# Tuning a minibinder against the toxin RelE

The target is the bacterial addiction module toxin RelE: MSWGEVELESEVDEWFDTLDQEDRETAAFHVDLLAERGVLLGEPYTRQLRGKLRDLRLHLHREVVRITCWVAPCRRIILLTAFHEQRMHESAEIERAWRAMQRCIVEAHTADEE

The starting design is a 75-residue minibinder: MKYEKELKEGKKELKKIVKSKFKKDPEVREFLLRKVDEAKDLRDLLAVVRAEVNFAGGNSKEAKKLAKRIEKLLA

Here is the predicted structure of the unmutated complex.
């Protein structure tokens, strides 16, 4: 019985398709665990980046990937962007993820008005 | 069943790691312990080991060593 449901933005869905089978299974398993237990969506299991924007760090066998996310109404866990762990340009990735989250919020409000 | 003994030993080892690393978060500790119990083979167990590493912030040396041992068995 899951706490919530995961939704993948297209970038994250496409990123999953780039993984070999072992890494895809690892990533999918981790994401499923987050949906199953809502306490895993808070510190220290995810990190707050800005407002409701959070990320999780995923250790795959050859790389570390950060997946940005936020929890939308109705216990929807929206995975927004994915990028490789790096020491430079982190602010640009956070800003990109922030804009992706704001678009989700605006689109949801527009859809609800009918 | 290939690797049945290794699976049992790996589960014991991972349970010790989870109990040690998540002493202050009993809800997550018990959740992960249940996932260890549910693992049906070494591939399932490896997924749980890697999840433990992630939830421990990448600093579980014991779990990383266990993952490497399982990876060698599955290679």
């Amino acid at each position: 019985m899951s706490w919530g449901e995961v939704e993948l933005e297209s970038e994250v869905d496409e990123w999953f398709d780039t993984l070999d089978q072992e890494d895809r299974e690892t990533a999918a398993f981790h994401v499923d665990l987050l949906a199953e237990r809502g306490v895993l969506l808070g510190e220290p299991y995810t990190r707050q980046l800005r407002g409701k924007l959070r990320d999780l760090r995923l250790h795959l066998h050859r790389e570390v990937v950060r997946i940005t996310c936020w929890v939308a109404p109705c216990r929807r866990i929206i995975l927004l962007t994915a990028f490789h762990e790096q020491r430079m340009h982190e602010s640009a990735e956070i800003e990109r993820a922030w804009r992706a989250m704001q678009r989700c919020i605006v689109e949801a409000h527009t859809a609800d008005e009918e | 069943m290939k690797y049945e003994k290794e699976l049992k030993e790996g589960k014991k080892e991972l349970k010790k790691i989870v109990k040690s690393k998540f002493k202050k978060d009993p809800e997550v500790r018990e959740f992960l312990l249940r996932k260890v119990d549910e693992a049906k083979d070494l591939r399932d167990l490896l997924a749980v080991v890697r999840a433990e590493v992630n939830f421990a912030g990448g600093n579980s040396k014991e779990a990383k060593k266990l993952a490497k041992r399982i990876e060698k068995l599955l290679a």

The site is a mostly helical face of RelE. Its hydrophobic part includes Phe29, Leu33, Leu40 and Tyr45. Around these lie the charged Glu22, Glu36 and Arg37, along with His30 on a helix and His59 on a strand. The binder meets this surface mainly with its second and third helices.

Every structure and binding outcome here comes from prediction rather than measurement. Each variant is built on the running best, initially the starting design, and all substitutions are in the binder.

## 1. Gly58Asn

With Gly58Asn, predicted binding deteriorates relative to the running best. Gly58 sits in a binder loop and only grazes RelE's His59, and with asparagine there, the complex can no longer be modelled reliably. So faint a contact explains little, though the loop may need glycine's small size or backbone freedom.

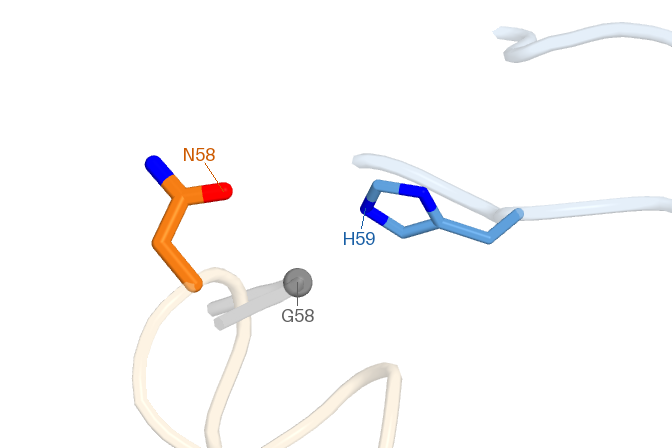
Gly58Asn laid onto the earlier design's pose near RelE's His59, with the old side chain in gray, the new one in orange and target residues in blue. The close-ups each come from a single predicted structure, whose polar contacts are dashed; a bond that most other predictions lack is treated as absent in the text.

## 2. Phe55Gln

Phe55Gln yields a binder expected to grip the target far less firmly than the running best. From the third helix, Phe55 rests against RelE's His30, Leu33, Leu40 and Tyr45, whereas the glutamine variant has no dependable placement. A polar amide is probably a poor partner for this largely greasy patch, and phenylalanine stays.

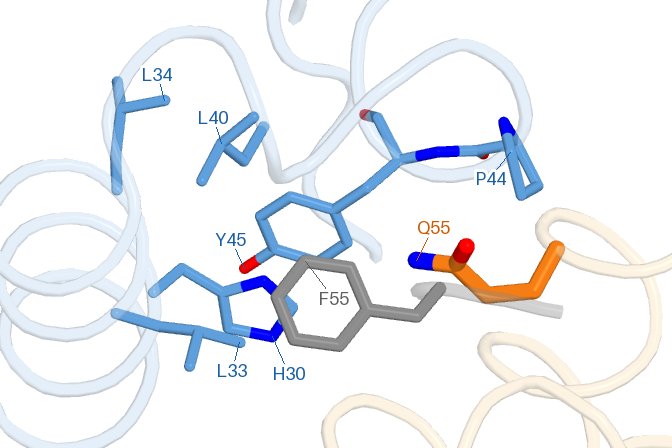
Phe55Gln among RelE's His30, Leu33, Leu40 and Tyr45.

## 3. Arg50His

Against the target, Arg50His makes for an essentially unchanged binder in the prediction. Arg50, on the third helix, lies against RelE's Glu22 and forms a salt bridge with it. Histidine gives that up and leans on the target's Thr26. Either the new contact offsets the loss or the bridge contributes little. The running best keeps arginine.

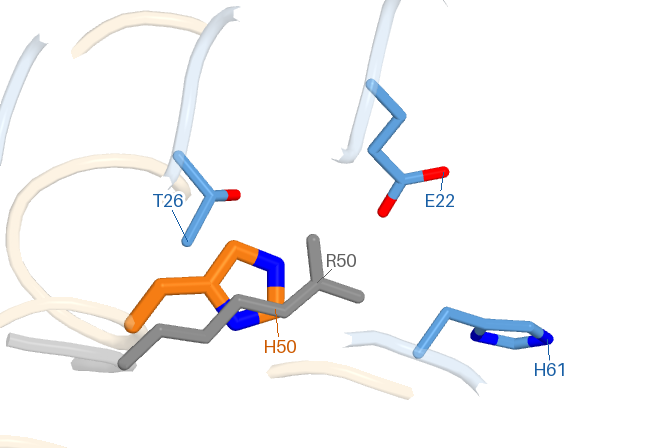
Arg50His with RelE's Glu22, Thr26 and His61.

## 4. Phe31Asn

The Phe31Asn variant's computed binding underperforms the running best. Phe31, on the second helix, nestles among RelE's Leu33, Glu36, Arg37 and Leu40. With asparagine, no convincing complex emerges. A broad ring can cover both leucines and the carbon stems of the charged residues, which a short polar side chain presumably cannot.

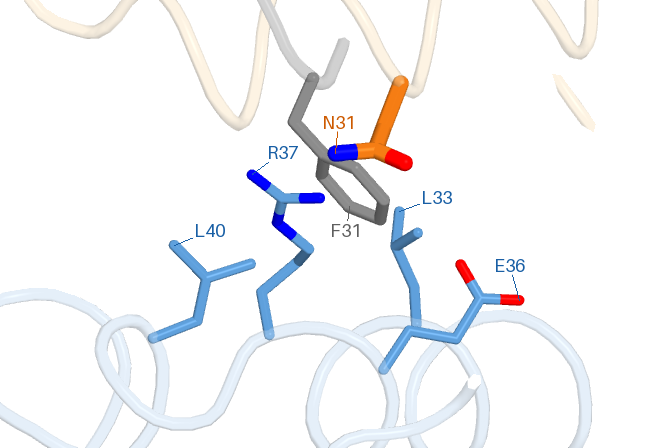
Phe31Asn beside RelE's Leu33, Glu36, Arg37 and Leu40.

## 5. Gly58Arg

Set against the running best, Gly58Arg comes out worse in predicted binding. A long, charged side chain replaces the loop glycine that brushes RelE's His59, and the binder's placement becomes uncertain. Since asparagine and arginine both fall short, the likelier cause is the loss of glycine itself, which can adopt backbone angles that other residues resist.

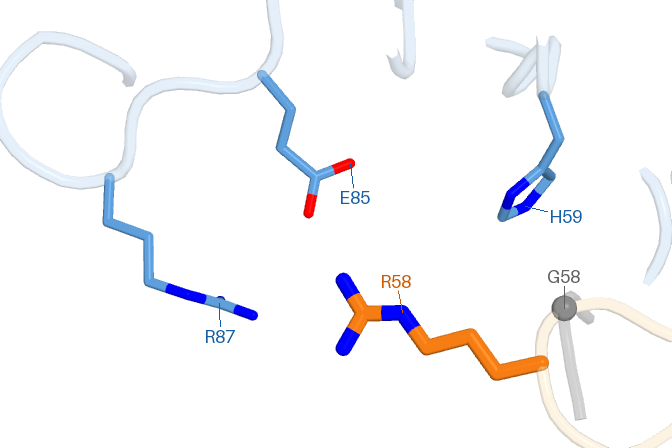
Gly58Arg with RelE's His59, Glu85 and Arg87.

## 6. Phe31Arg

Relative to the running best, Phe31Arg makes the modelled interaction weaker. In principle arginine could pair with RelE's Glu36, but it would also bring positive charge near Arg37 and remove the ring covering Leu33 and Leu40. No reliable bound arrangement is found. Together with the asparagine result, this suggests that binder position 31 needs a hydrophobic side chain.

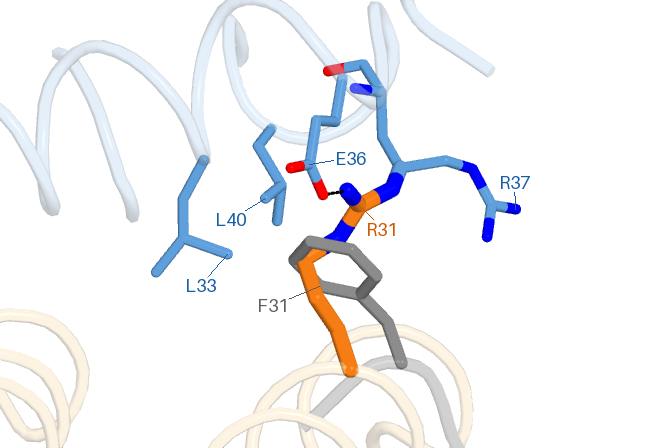
Phe31Arg facing RelE's Leu33, Glu36, Arg37 and Leu40.

## 7. Val28Trp, Ala47Trp and Val48Tyr

With Val28Trp, Ala47Trp and Val48Tyr together, predicted binding deteriorates sharply from the running best. Beforehand, Val28 on the second helix touches RelE's Leu40 and Tyr45. On the third helix, Ala47 sits against the target's Phe29, and Val48 just reaches it.

The variant cannot be placed with confidence. Large aromatics may overcrowd a close fit or disturb the binder's own helices, but the blame cannot be pinned on any one of them.

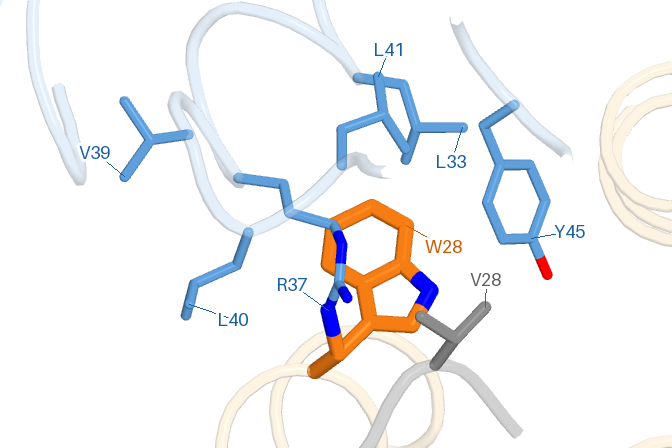
Val28Trp with nearby RelE residues, including Leu33, Leu40 and Tyr45.

## 8. Asp25Glu, Asn54Met and Phe55Ala

Combining Asp25Glu, Asn54Met and Phe55Ala yields a binder predicted to hold RelE far less firmly than the running best. The binder's loop residue Asp25 hydrogen bonds to RelE's Tyr45. Asn54, on the third helix, lies against the target's His30 and His59 and hydrogen bonds to the His59 backbone, while its neighbor Phe55 covers the hydrophobic patch.

With all three changed, there is no trustworthy model of the complex. Lost hydrogen bonds and lost packing could both contribute, and this variant cannot separate them.

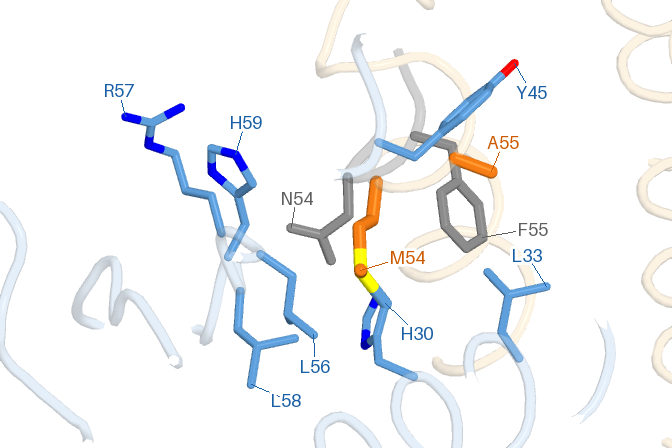
Asn54Met and Phe55Ala with RelE residues including His30, Leu33, Tyr45 and His59.

## 9. Asn54Met

Asn54Met alone makes for a far worse predicted binder than the running best, again without a settled position on RelE. Methionine is longer than asparagine and has no amide to offer the backbone of the target's His59. This substitution is enough for a large loss, although that does not show its two earlier companions to be harmless.

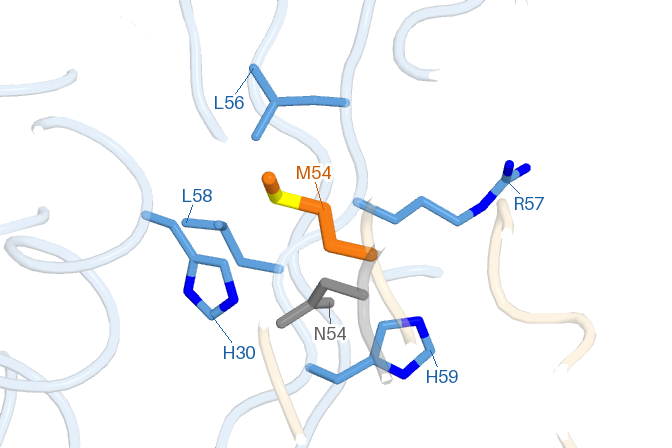
Asn54Met beside RelE's His30 and the stretch from Leu56 to His59.

## 10. Asn54Tyr

The Asn54Tyr variant's modelled binding falls far short of the running best. Asparagine's fit against RelE's His30 and His59 gives way to an ill-defined complex. Tyrosine can hydrogen bond, but its hydroxyl sits at the far end of a bulky ring, so size and reach probably matter here as well as polarity.

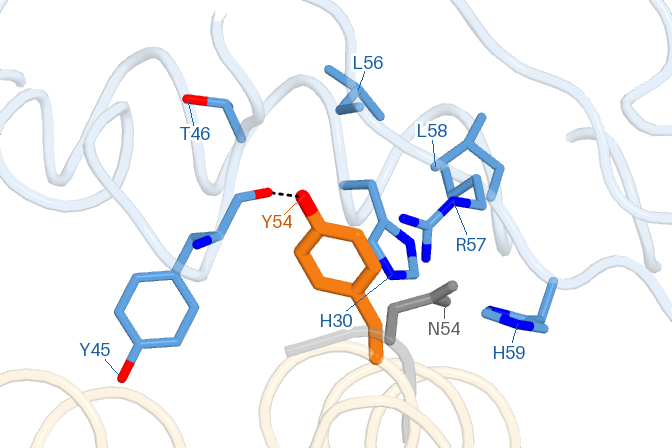
Asn54Tyr with RelE residues including His30, Tyr45 and His59.

## 11. Glu27Asp

Compared with the running best, Glu27Asp comes out far better in predicted binding. Glu27, on the second helix, rests on RelE's Val39. Aspartate, shorter by a methylene group, instead lies against the target's Arg37 and forms a salt bridge with it.

The whole binder also shifts. Its Phe31 leaves RelE's Arg37 and Leu40 and picks up Phe29 and Asp32, its Lys35 reaches Phe29, and its Val28 loses touch with Leu40. The gain may owe as much to this reseating as to the charge pair. The variant becomes the running best.

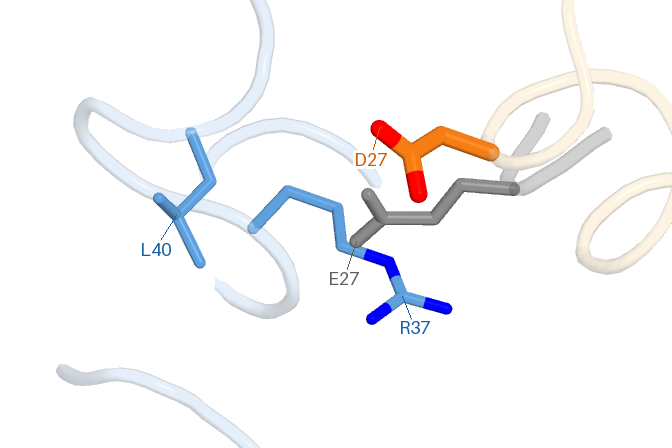
Glu27Asp near RelE's Arg37 and Leu40, with the old binder laid onto the new pose.

## 12. Gly57Lys

Relative to the new running best, Gly57Lys weakens the computed interaction. Gly57, in the loop after the third helix, hydrogen bonds through its backbone to RelE's His59. Lysine lies along the target's Pro44 and His59, but that hydrogen bond is gone. The added packing apparently fails to repay the loss, and glycine stays.

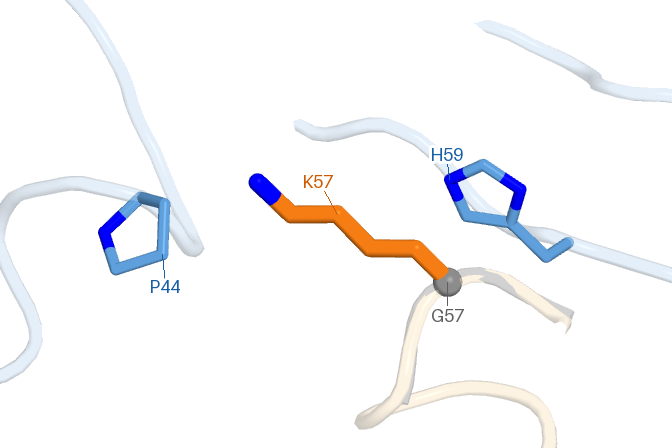
Gly57Lys with RelE's Pro44 and His59.

## 13. Lys35Leu

With Lys35Leu, expected binding drops steeply from the running best. Lys35, on the second helix, now lies against RelE's Phe29, and the leucine variant finds no clear docking position. Leucine might seem a natural partner for an aromatic ring. However, lysine offers a flexible carbon chain plus a positive tip, which may suit a spot where the target's Phe29 neighbors the acidic Asp32.

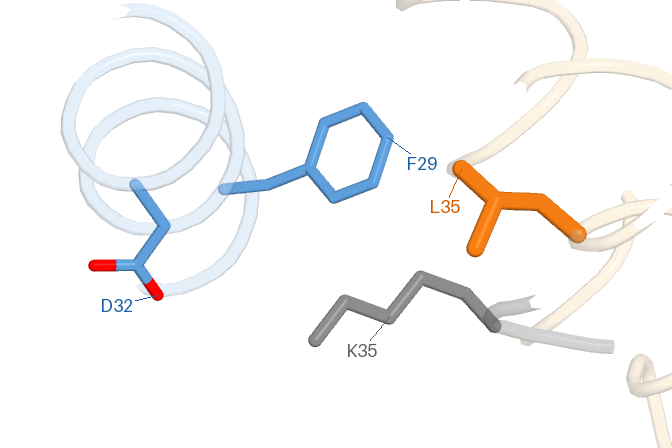
Lys35Leu next to RelE's Phe29 and Asp32.

## 14. Asn54Leu

Asn54Leu yields a binder modelled to grip far less firmly than the running best. In the shifted arrangement, Asn54 touches RelE's Thr26 and hydrogen bonds to both His30 and the His59 backbone. With leucine, the complex is too uncertain to read. Leucine is similar in shape to asparagine but nonpolar, which points to the hydrogen bonds as the important loss.

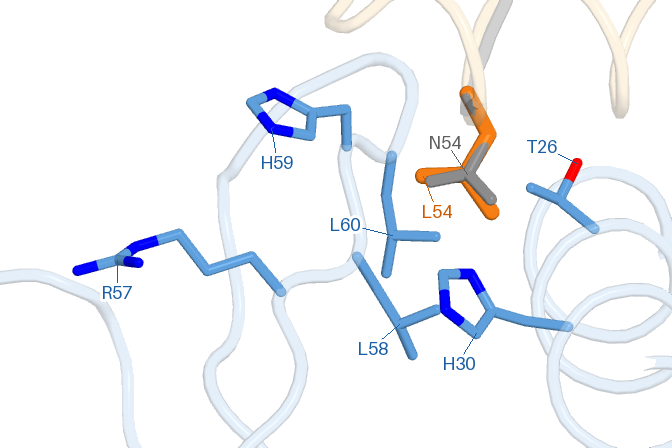
Asn54Leu laid onto the earlier design's pose, near RelE's Thr26, His30 and His59.

## 15. Asn54Ser

Against the target, Asn54Ser makes for a better predicted binder than the running best. Serine keeps the hydrogen bonds to RelE's His30 and the His59 backbone, and rests against His59 instead of Thr26. Elsewhere, the binder's Phe22 gains contact with the target's Tyr45, and its Phe55 with Phe29. The binder's Asp25 loses its hydrogen bond to Tyr45, and its Arg43 loses a salt bridge to RelE's Glu25.

Taken with methionine, tyrosine and leucine, this suggests that position 54 needs a compact hydrogen-bonding group. Serine is carried forward alongside Asp27.

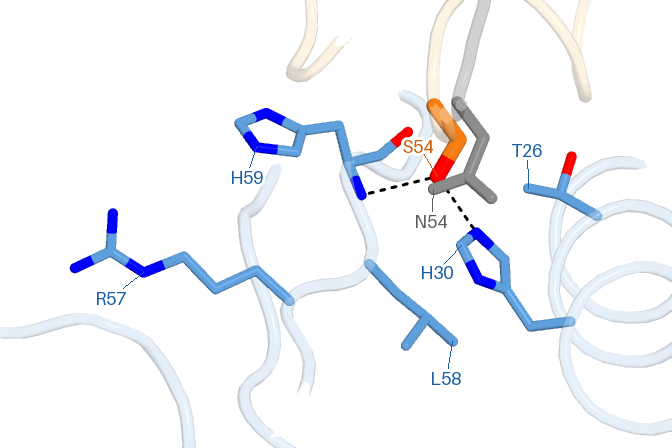
Asn54Ser with RelE residues including Thr26, His30 and His59.

## 16. Lys61Pro

The Lys61Pro variant's predicted binding roughly parallels the running best. Neither residue makes a lasting contact with RelE. Proline often disrupts helices, but this position lies near the start of the binder's fourth helix, where it may be easier to accommodate. Lysine is retained.

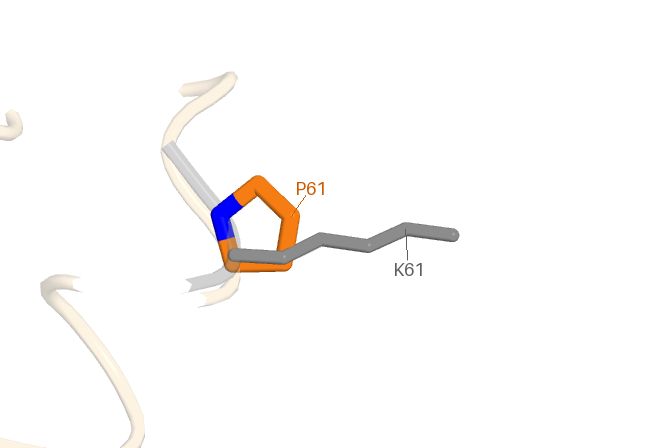
Lys61Pro, with no RelE residue close enough to be drawn.

## 17. Asp27Ile, Glu30Asp and Phe55Leu

Set against the running best, the combination of Asp27Ile, Glu30Asp and Phe55Leu comes out better in computed binding. On the second helix, Asp27 and Glu30 both give up salt bridges to RelE's Arg37. Ile27 packs against the target's Arg37 and Leu40, while Asp30 only skims Arg37. Leu55 keeps phenylalanine's contacts with RelE's His30, Leu33 and Tyr45, but no longer reaches Phe29.

The binder's Asp25 regains its hydrogen bond to Tyr45, and its Arg43 the salt bridge to Glu25. Meanwhile, RelE's His59 loses its packing with Ser54 and its hydrogen bond with the Gly57 backbone. Hydrophobic packing and the restored polar contacts may outweigh these losses, but no single substitution can take the credit. All three enter the running best.

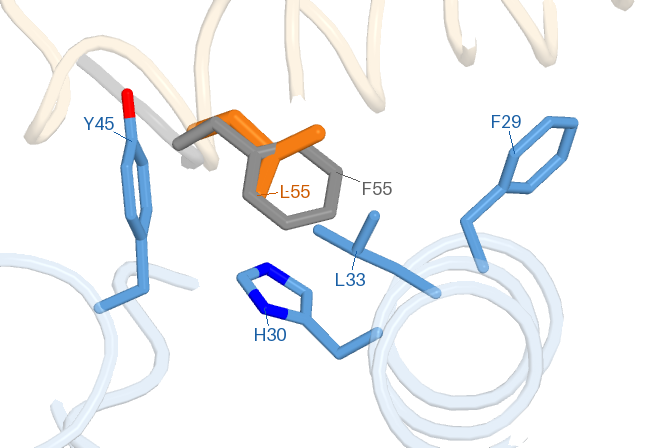
Phe55Leu among RelE's Phe29, His30, Leu33 and Tyr45.

## 18. Asp30Thr

Relative to the running best, Asp30Thr makes the predicted interaction neither appreciably stronger nor weaker. Asp30 has only a glancing contact with RelE's Arg37, and threonine has no consistent target contact. The position seems to contribute little in this design, and aspartate stays.

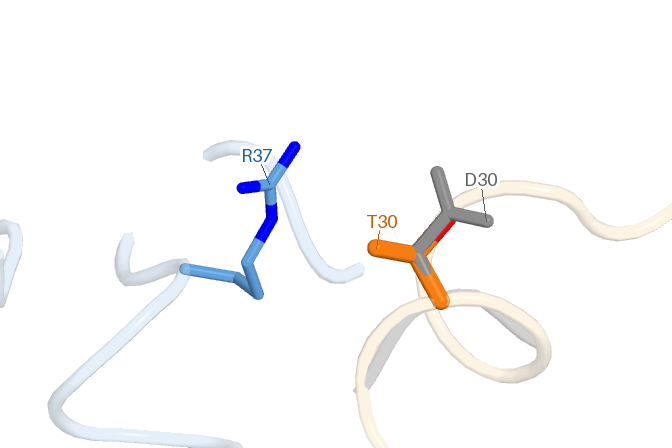
Asp30Thr near RelE's Arg37.

## What RelE wants from a binder

The best design overall is variant 17, which differs from the start by Glu27Ile, Glu30Asp, Asn54Ser and Phe55Leu. It is predicted to bind far better than the starting design, and its interface is modelled with confidence.

Its sequence is: MKYEKELKEGKKELKKIVKSKFKKDPIVRDFLLRKVDEAKDLRDLLAVVRAEVSLAGGNSKEAKKLAKRIEKLLA

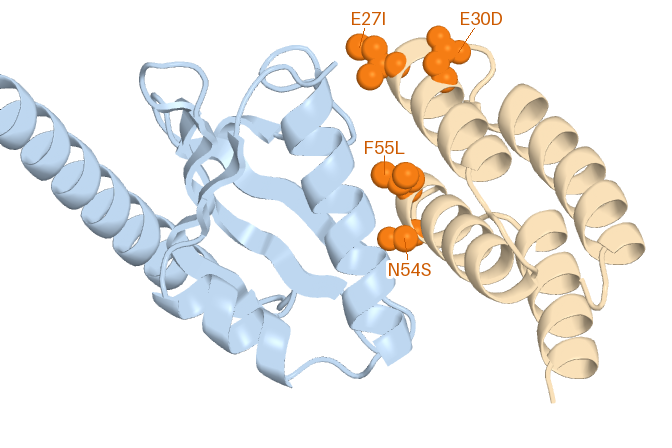
The whole final complex, with RelE in pale blue, the binder in pale orange and the side chains that differ from the start as orange spheres.

The predictions favor a hydrophobic center built around RelE's Phe29, Leu33 and Tyr45. The binder's Phe31 spans Phe29 and Leu33, while position 55, as leucine or phenylalanine, covers His30, Leu33 and Tyr45. Compact binder residues complete the fit, with Ala47, Val48 and Ala51 against Phe29 and Val28 against Tyr45. Position 27 faces the target's Arg37, where aspartate does far better than glutamate, and isoleucine serves in the best combination.

Around that center, they favor well-placed polar groups, most clearly a small side chain at binder position 54 that hydrogen bonds to RelE's His30 and the His59 backbone. The binder's Asp25 hydrogen bonds to Tyr45, and its Arg34, Lys35, Arg43 and Arg50 pair with the target's Glu36, Asp32, Glu25 and Glu22, respectively. Of these, Lys35 looks important, while Arg50 can give way to histidine in the starting design.

The predictions argue against polar replacements at binder positions 31 and 55, bulky or nonpolar residues at 54, leucine at 35, and large aromatics placed together at 28, 47 and 48. They also favor leaving the loop glycines at 57 and 58 as they are.